Scientist: The target is a phage integrase SAM-like domain-containing protein from Lysinibacillus.

Target sequence: MTLHDYLDFWMKEYVDLKLEPNTYYNYESTIRNHIAPHLGKYKVKSLTPHVTQQFINLKTREGYARQSLSIIIGILSKALNHAVYPYKYIKENPIHYVELMKDKKRKPTREELKIQPKDI

Starting minibinder: GLSKQEKYEIGEDLFMEVLNLYNSKGAPSKNPRADDIADYFDDAFIDFLKDPDKFEEFEEEAEEFLEFLQ

Folding the sequences together gives this model.
């Protein structure tokens, strides 16, 4: 079973039945445009943490913003979690080991972002 | 408590709901802090995926980001 075949199954058995139509269309578009072209021919069992990390790095090098990468990660994570349970096609979800590329610019600290006058 | 599987199901649903809200508002282009806050939220989600015991920490980041988006 390839990832493409699994995602078609998952879209039909879960997303179409359980989630709203706008969510279905957004997931379908993301799978078709971003996931399937690069990962679709892999067997689901062949999706290692290494393969999934290479895919994320590729999308990063293509210039996609971190938020766009996070959407792709979220969809893959949800689909592959179901592949672990209840579908039992794989033993663990490889996307749970992915790293997002850190921006080399100085980021504000958590404290700098949480400055709100109403908090203590 | 929640089981590991329950934490993943709830946490991943929460993540996608918050991101859909963020994208629907067009927020990335309007506020220079939005990208930094979104990055912390994304980092919290990735940390939670690696360790489901960080579920409560991730929920807190999601609540902060939702508050920012309002």
């Amino acid at each position: 079973m390839t990832l493409h075949d699994y995602l078609d199954f998952w879209m039909k058995e879960y997303v179409d039945l359980k989630l709203e139509p706008n969510t279905y269309y957004n997931y379908e578009s993301t799978i078709r445009n971003h996931i399937a072209p690069h990962l679709g021919k892999y067997k689901v069992k062949s999706l290692t943490p290494h393969v999934t990390q290479q895919f994320i790095n590729l999308k990063t090098r293509e210039g996609y913003a971190r938020q766009s990468l996070s959407i792709i990660i979220g969809i893959l994570s949800k689909a592959l979690n179901h592949a672990v349970y209840p579908y039992k096609y794989i033993k663990e979800n490889p996307i749970h080991y992915v790293e997002l590329m850190k921006d080399k610019k100085r980021k504000p600290t958590r404290e700098e972002l949480k400055i709100q006058p109403k908090d203590i | 408590g929640l089981s590991k599987q329950e934490k993943y199901e709830i946490g991943e649903d929460l993540f996608m709901e918050v991101l859909n809200l963020y994208n629907s508002k067009g927020a990335p282009s309007k506020n220079p802090r939005a990208d930094d806050i979104a990055d912390y939220f994304d980092d919290a989600f990735i940390d939670f995926l690696k360790d489901p015991d960080k579920f409560e920490e991730f929920e807190e980041e999601a609540e902060e980001f939702l508050e920012f988006l309002q």

All structures and changes in binding here are predictions, not measurements.

Suppose we mutate the binder's glutamate 12 to phenylalanine, aspartate 42 to phenylalanine and glutamate 64 to leucine. Is that an upgrade?

Colleague: Yes, a large predicted upgrade, and this variant becomes the template. Position 12 trades hydrogen bonds to target Ser77 and Asn81 for packing against Tyr27 and Gly74. Position 42 trades hydrogen bonds to target Gln67 and Ser70 for packing against both and Arg66. Position 64, previously almost free, meets target Arg110 and Leu113. Burying more nonpolar surface probably helps, but the binder also shifts, and no mutation can take sole credit.

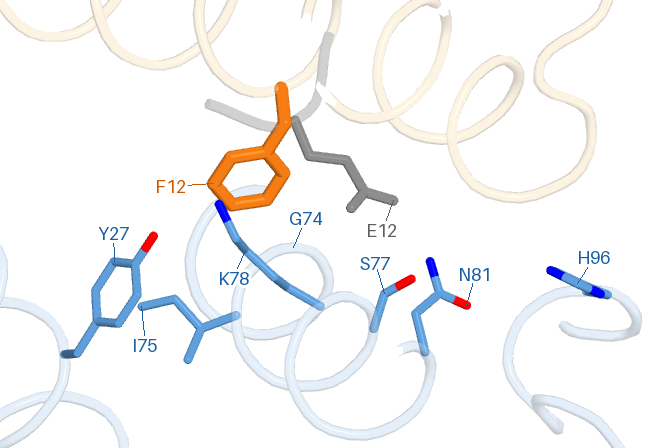
Glutamate 12 to phenylalanine, with the old side chain gray, the new one orange and target residues, including Tyr27, Gly74 and Lys78, blue. Only one of the repeated predictions is pictured each time, with dashes for its possible hydrogen bonds; some don't hold up in repeat predictions, and the text doesn't count them.

Scientist: Proline 32 to tyrosine and glutamate 67 to glutamine: keep or toss?

Colleague: Toss; predicted binding is far worse. Binder Pro32 only grazes the target, while Glu67 forms a salt bridge with target Arg110. The variant has no reliable placement, so lost charge pairing and a floppier loop are only guesses.

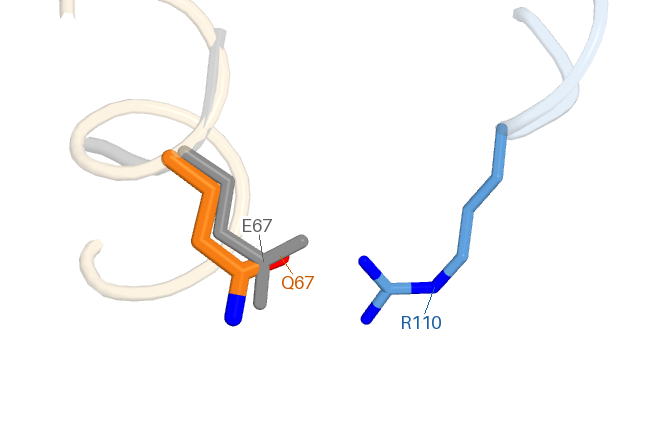
Glutamate 67 to glutamine near target Arg110, overlaid on the template's pose.

Scientist: Phenylalanine 15 to isoleucine, arginine 33 to proline and aspartate 43 to threonine: good idea or bad?

Colleague: Bad; computed binding drops sharply. The template's Arg33 pairs with target Glu112, and its Asp43 with target Arg66. Neither replacement can form a salt bridge, which may matter, though the new arrangement is too uncertain to read.

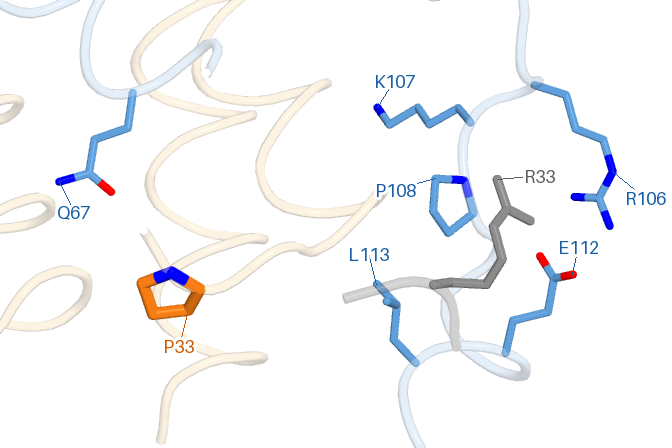
Arginine 33 to proline near target Arg106, Pro108 and Glu112, overlaid on the template's pose.

Scientist: Would you expect arginine 33 to tyrosine and phenylalanine 42 to arginine to loosen the hold?

Colleague: Yes, the predicted hold loosens greatly, and no dependable pose emerges. Tyrosine cannot keep the salt bridge to target Glu112, and arginine at 42 would bring positive charge beside target Arg66, possibly repelling it.

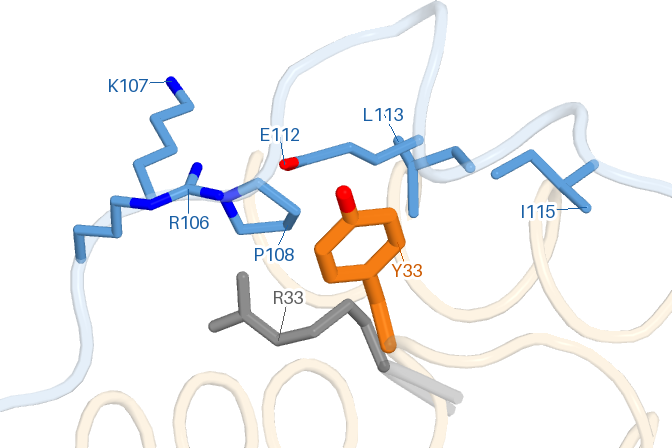
Arginine 33 to tyrosine near target Arg106, Pro108 and Glu112.

Scientist: Would asparagine 31 to aspartate with lysine 50 to glutamine be an upgrade?

Colleague: No, a large predicted downgrade. Position 31 loses its hydrogen bond to the backbone of target Glu112, plausibly because aspartate cannot donate one. Binder Gln50 still bonds to the target's backbone but lacks lysine's salt bridge to target Glu99, and the pose moves.

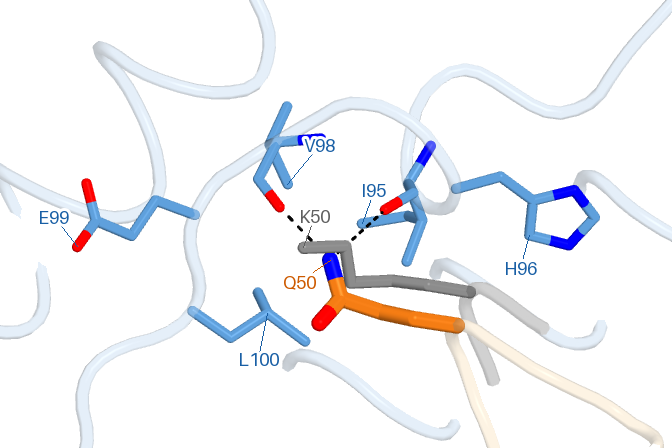
Lysine 50 to glutamine near target Ile95, Val98 and Glu99.

Scientist: Keep or toss phenylalanine 15 to methionine, lysine 30 to alanine and arginine 33 to glutamate?

Colleague: Toss; modelled binding worsens greatly. Position 15 only brushes target Ser70 either way, so the loop seems the likelier cause. Position 30 leaves target Pro117, and the charge reversal at 33 removes the bonds to target Glu112 and the Arg106 backbone.

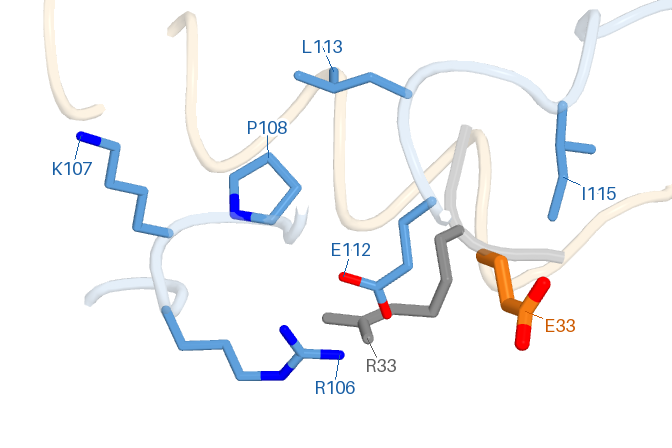
Arginine 33 to glutamate near target Arg106, Glu112 and Ile115.

Scientist: Are phenylalanine 12 to valine, phenylalanine 15 to threonine and glutamate 67 to tryptophan a good idea?

Colleague: No, predicted affinity falls steeply. The smaller residue at 12 keeps target Lys78 but misses Tyr27 and Gly74, probably leaving a gap. Position 15 loses its faint contact, and 67 exchanges its salt bridge for packing against target Leu113 and Lys114.

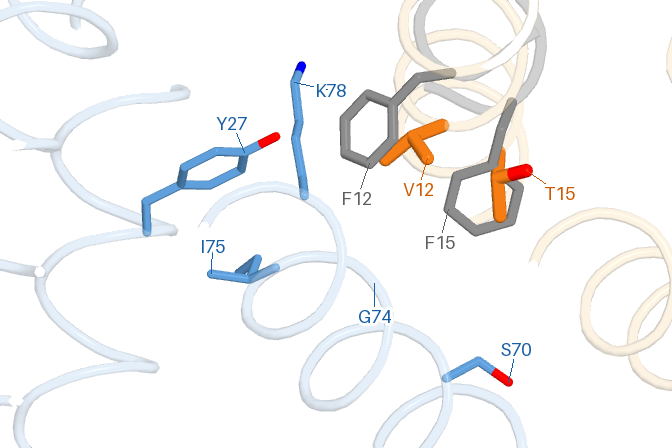
Phenylalanine 12 to valine and phenylalanine 15 to threonine near target Tyr27, Ser70 and Lys78.

Scientist: Do lysine 30 to leucine, aspartate 39 to glutamate and phenylalanine 42 to serine loosen the grip?

Colleague: Yes, by a lot in the prediction. Binder Ser42 touches only target Gln67, where the ring also covers Arg66 and Ser70. Position 30 moves from target Pro117 to Gln116, and 39 adds target Lys105, apparently without compensating.

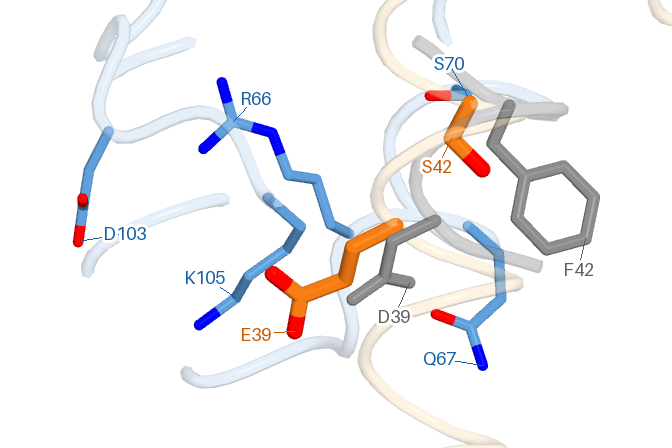
Phenylalanine 42 to serine and aspartate 39 to glutamate near target Arg66, Gln67 and Lys105.

Scientist: Suppose we change phenylalanine 42 to aspartate and glutamate 67 to aspartate. An upgrade?

Colleague: No, a large computed downgrade, with no trustworthy pose. Restoring aspartate at 42 removes the ring lying against target Arg66, Gln67 and Ser70, and the shorter acid at 67 may struggle to reach target Arg110.

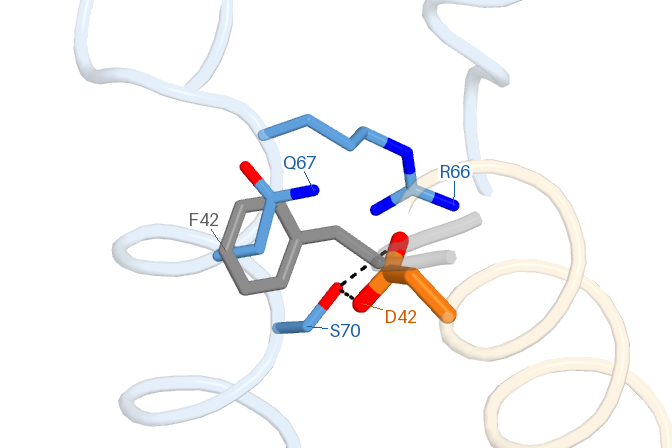
Phenylalanine 42 to aspartate near target Arg66, Gln67 and Ser70.

Scientist: Tyrosine 40 to threonine, phenylalanine 42 to tyrosine and leucine 49 to histidine: keep or toss?

Colleague: Toss; predicted binding worsens. Position 40 loses most of its packing against target Lys107 and Pro108. In a shifted pose, 42 hydrogen-bonds to target Gln67 but leaves Ser70, while 49 bonds to the backbone of target Ile95 but leaves Ser77. The new bonds seem not to repay the lost packing.

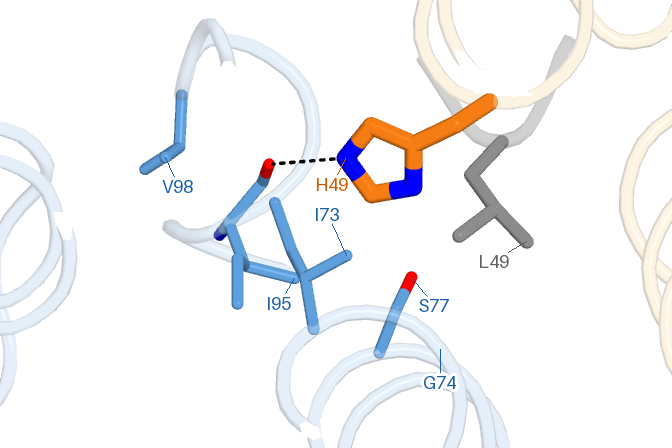
Leucine 49 to histidine near target Ile73, Ser77 and Ile95.

Scientist: Good idea or bad: tyrosine 8 to serine, tyrosine 40 to tryptophan and phenylalanine 42 to histidine?

Colleague: Neither, really; computed binding holds about steady. Position 8 gives up hydrogen bonds to target Ser77 and the Lys78 backbone. However, the larger ring at 40 extends onto target Lys105 and Arg106, and 42 keeps a ring against target Gln67 while hydrogen-bonding to Ser70. Gains and losses may cancel.

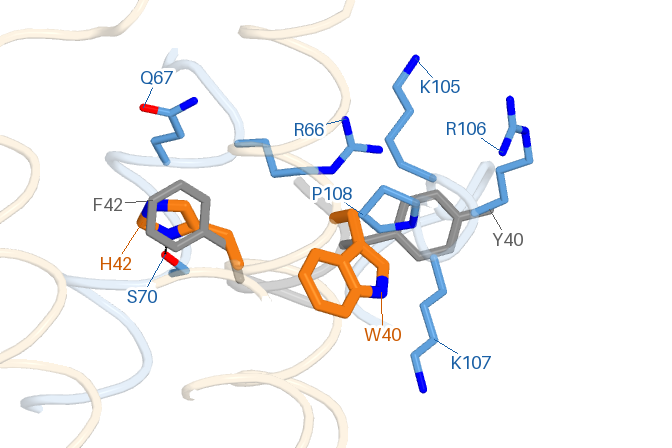
Tyrosine 40 to tryptophan and phenylalanine 42 to histidine near target Gln67, Ser70, Lys105 and Pro108.

Scientist: Would leucine 19 to isoleucine and leucine 64 to glutamate loosen the hold?

Colleague: Yes, the modelled hold is far weaker. Position 19 keeps target Ile71 but loses Gln67, while 64 loses target Leu113 and gains a salt bridge to Arg110. The binder shifts too. Isoleucine branches nearer the backbone and may fit this helix less well, but the two effects aren't separated.

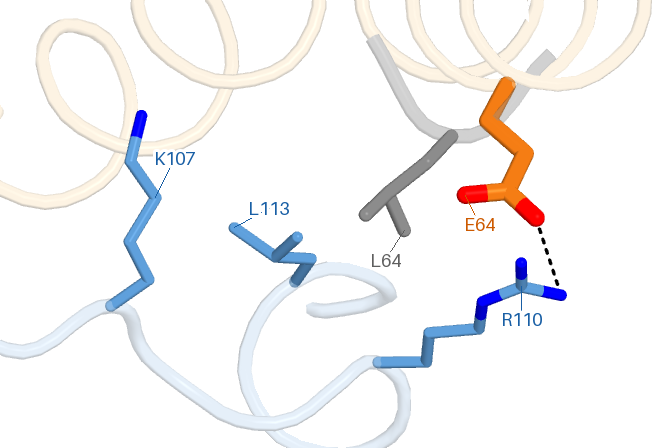
Leucine 64 to glutamate near target Lys107, Arg110 and Leu113.

Scientist: Is it an upgrade to mutate glutamate 9 to serine, aspartate 36 to tyrosine and isoleucine 37 to valine?

Colleague: No, a large predicted downgrade. Position 9 loses its salt bridge to target Lys78. Position 36 moves from target Lys105 to Pro108, which the shortened residue at 37 no longer reaches. Both the lost charge pair and an accompanying shift in pose could contribute.

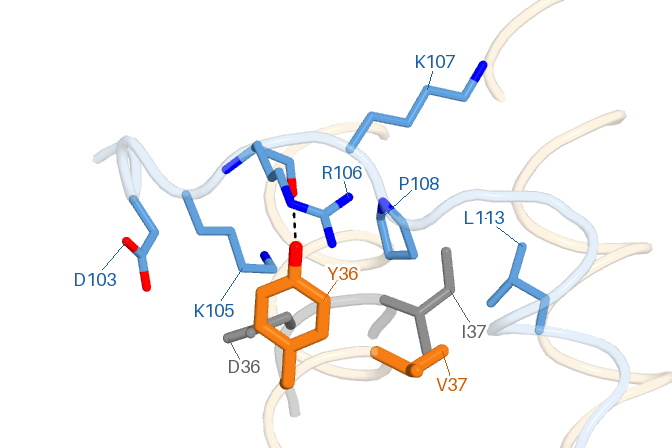
Aspartate 36 to tyrosine and isoleucine 37 to valine near target Lys105, Pro108 and Leu113.

Scientist: Phenylalanine 15 to histidine, aspartate 36 to glutamine and glutamate 67 to tyrosine: keep or toss?

Colleague: Toss; expected binding is much poorer. Binder His15 gains a hydrogen bond to target Ser70, but the pose changes, 36 leaves target Lys105 and 67 loses its bridge to target Arg110. Removing acids near this positively charged stretch is plausibly costly.

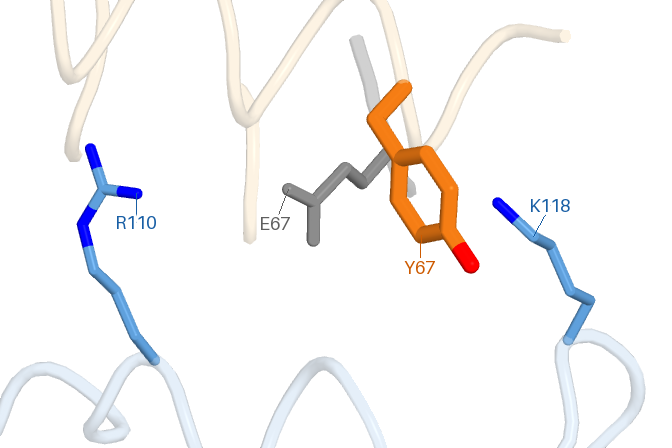
Glutamate 67 to tyrosine near target Arg110 and Lys118.

Scientist: What about tyrosine 22 to valine, aspartate 43 to methionine and leucine 64 to phenylalanine? Good idea?

Colleague: Bad idea; predicted affinity drops a long way. The binder resettles with 22 still against target Gln67, but 43 forfeits its salt bridge to target Arg66, and 64 keeps target Arg110 without Leu113. Extra hydrophobic bulk apparently needs to fit its site.

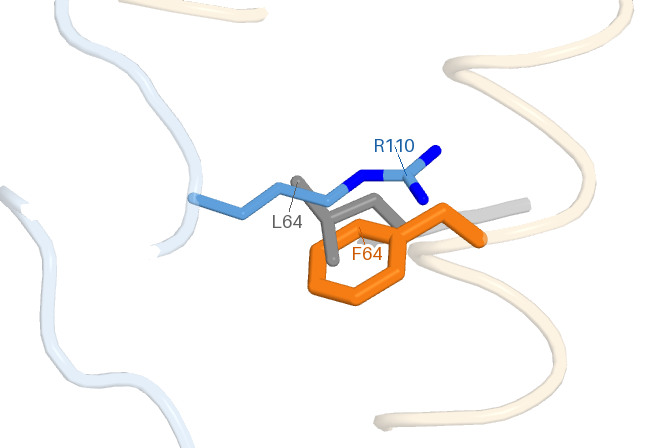
Leucine 64 to phenylalanine near target Arg110, with the old binder overlaid on the new pose.

Scientist: Would you expect isoleucine 37 to leucine and leucine 64 to glutamate to weaken the grip?

Colleague: No, the predicted grip is about unchanged. Position 37 loses target Pro108 but retains Leu113, and 64 replaces its packing with a salt bridge to target Lys107. Glutamate can therefore be tolerated at 64. That casts suspicion on leucine 19 to isoleucine in the earlier pairing, although the glutamate finds a different partner there. The template stays.

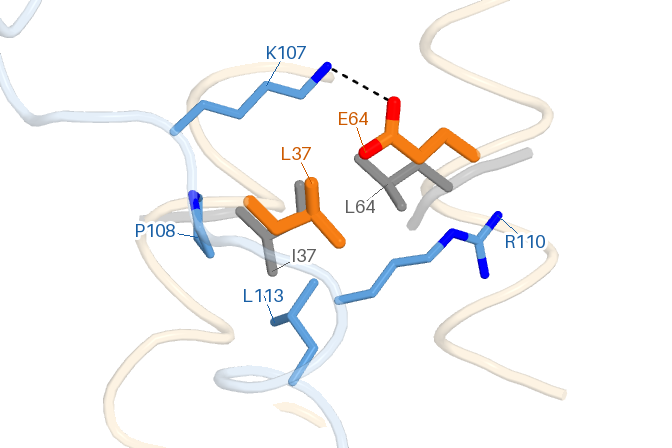
Leucine 64 to glutamate and isoleucine 37 to leucine near target Lys107, Pro108 and Leu113.

Scientist: Suppose we change tyrosine 8 to leucine and lysine 30 to isoleucine. Is that an upgrade?

Colleague: No, a large computed downgrade. Leucine cannot make tyrosine's hydrogen bonds to target Ser77 and Lys78, and isoleucine may disturb the loop beside target Pro117. With the variant's placement uncertain, the contacts cannot settle the cause.

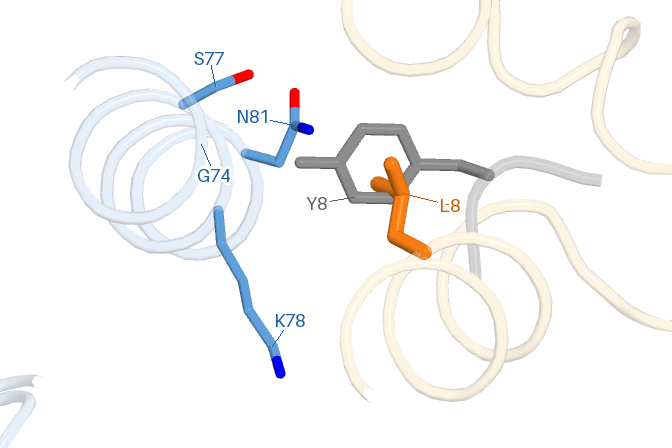
Tyrosine 8 to leucine near target Ser77, Lys78 and Asn81.

Scientist: Tyrosine 8 to histidine and leucine 66 to glutamine: keep or toss?

Colleague: Keep; predicted binding improves, and this becomes the template. Binder His8 drops the bond to the backbone of target Lys78, but keeps the one to Ser77 and nestles against Ser77, Lys78 and Asn81. A smaller polar ring may fit better. Position 66 has no lasting target contact before or after, though an indirect contribution remains possible.

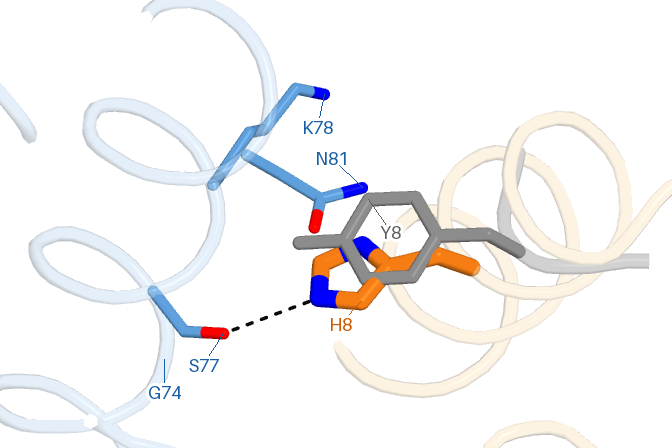
Tyrosine 8 to histidine near target Ser77, Lys78 and Asn81.

Scientist: Which design comes out best overall?

Colleague: That one, predicted to bind far better than the start, with a confidently modelled interface. It carries His8, Phe12, Phe42, Leu64 and Gln66.

Final sequence: GLSKQEKHEIGFDLFMEVLNLYNSKGAPSKNPRADDIADYFFDAFIDFLKDPDKFEEFEEEAELFQEFLQ

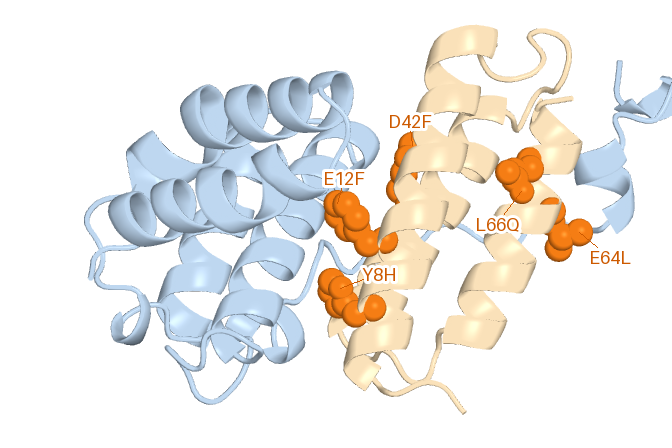
The final complex, with the target pale blue, the binder pale orange and side chains that differ from the start as orange spheres.

Scientist: So what does this target want from a binder?

Colleague: The predictions favor packing along the target helix running from Arg66 to His82. That means phenylalanine at binder position 12 over target Tyr27 and Gly74, leucine at 19 against target Gln67 and Ile71, and phenylalanine at 42, where histidine is tolerated in one combination. Binder Phe45, Ile46 and Leu49 extend this nonpolar face, and a polar ring at 8 suits its edge. Along the target's Lys105 to Leu113 stretch, they favor a large aromatic at 40 and isoleucine or leucine at 37, while 64 takes leucine or sometimes glutamate.

Around that packing, they favor complementary charges: binder Glu9 and Asp13 for target Lys78, binder Asp43 for target Arg66, and acids at 36 and 67 near the target's basic stretch. Binder Arg33 and Lys50 answer target Glu112 and Glu99, and binder Asn31 bonds to the target's backbone.

They argue against small residues at 12 or 42, charge at 42, and stripping away those salt bridges or the binder's loop contacts. Since every variant combines mutations, each preference for a single position remains an inference.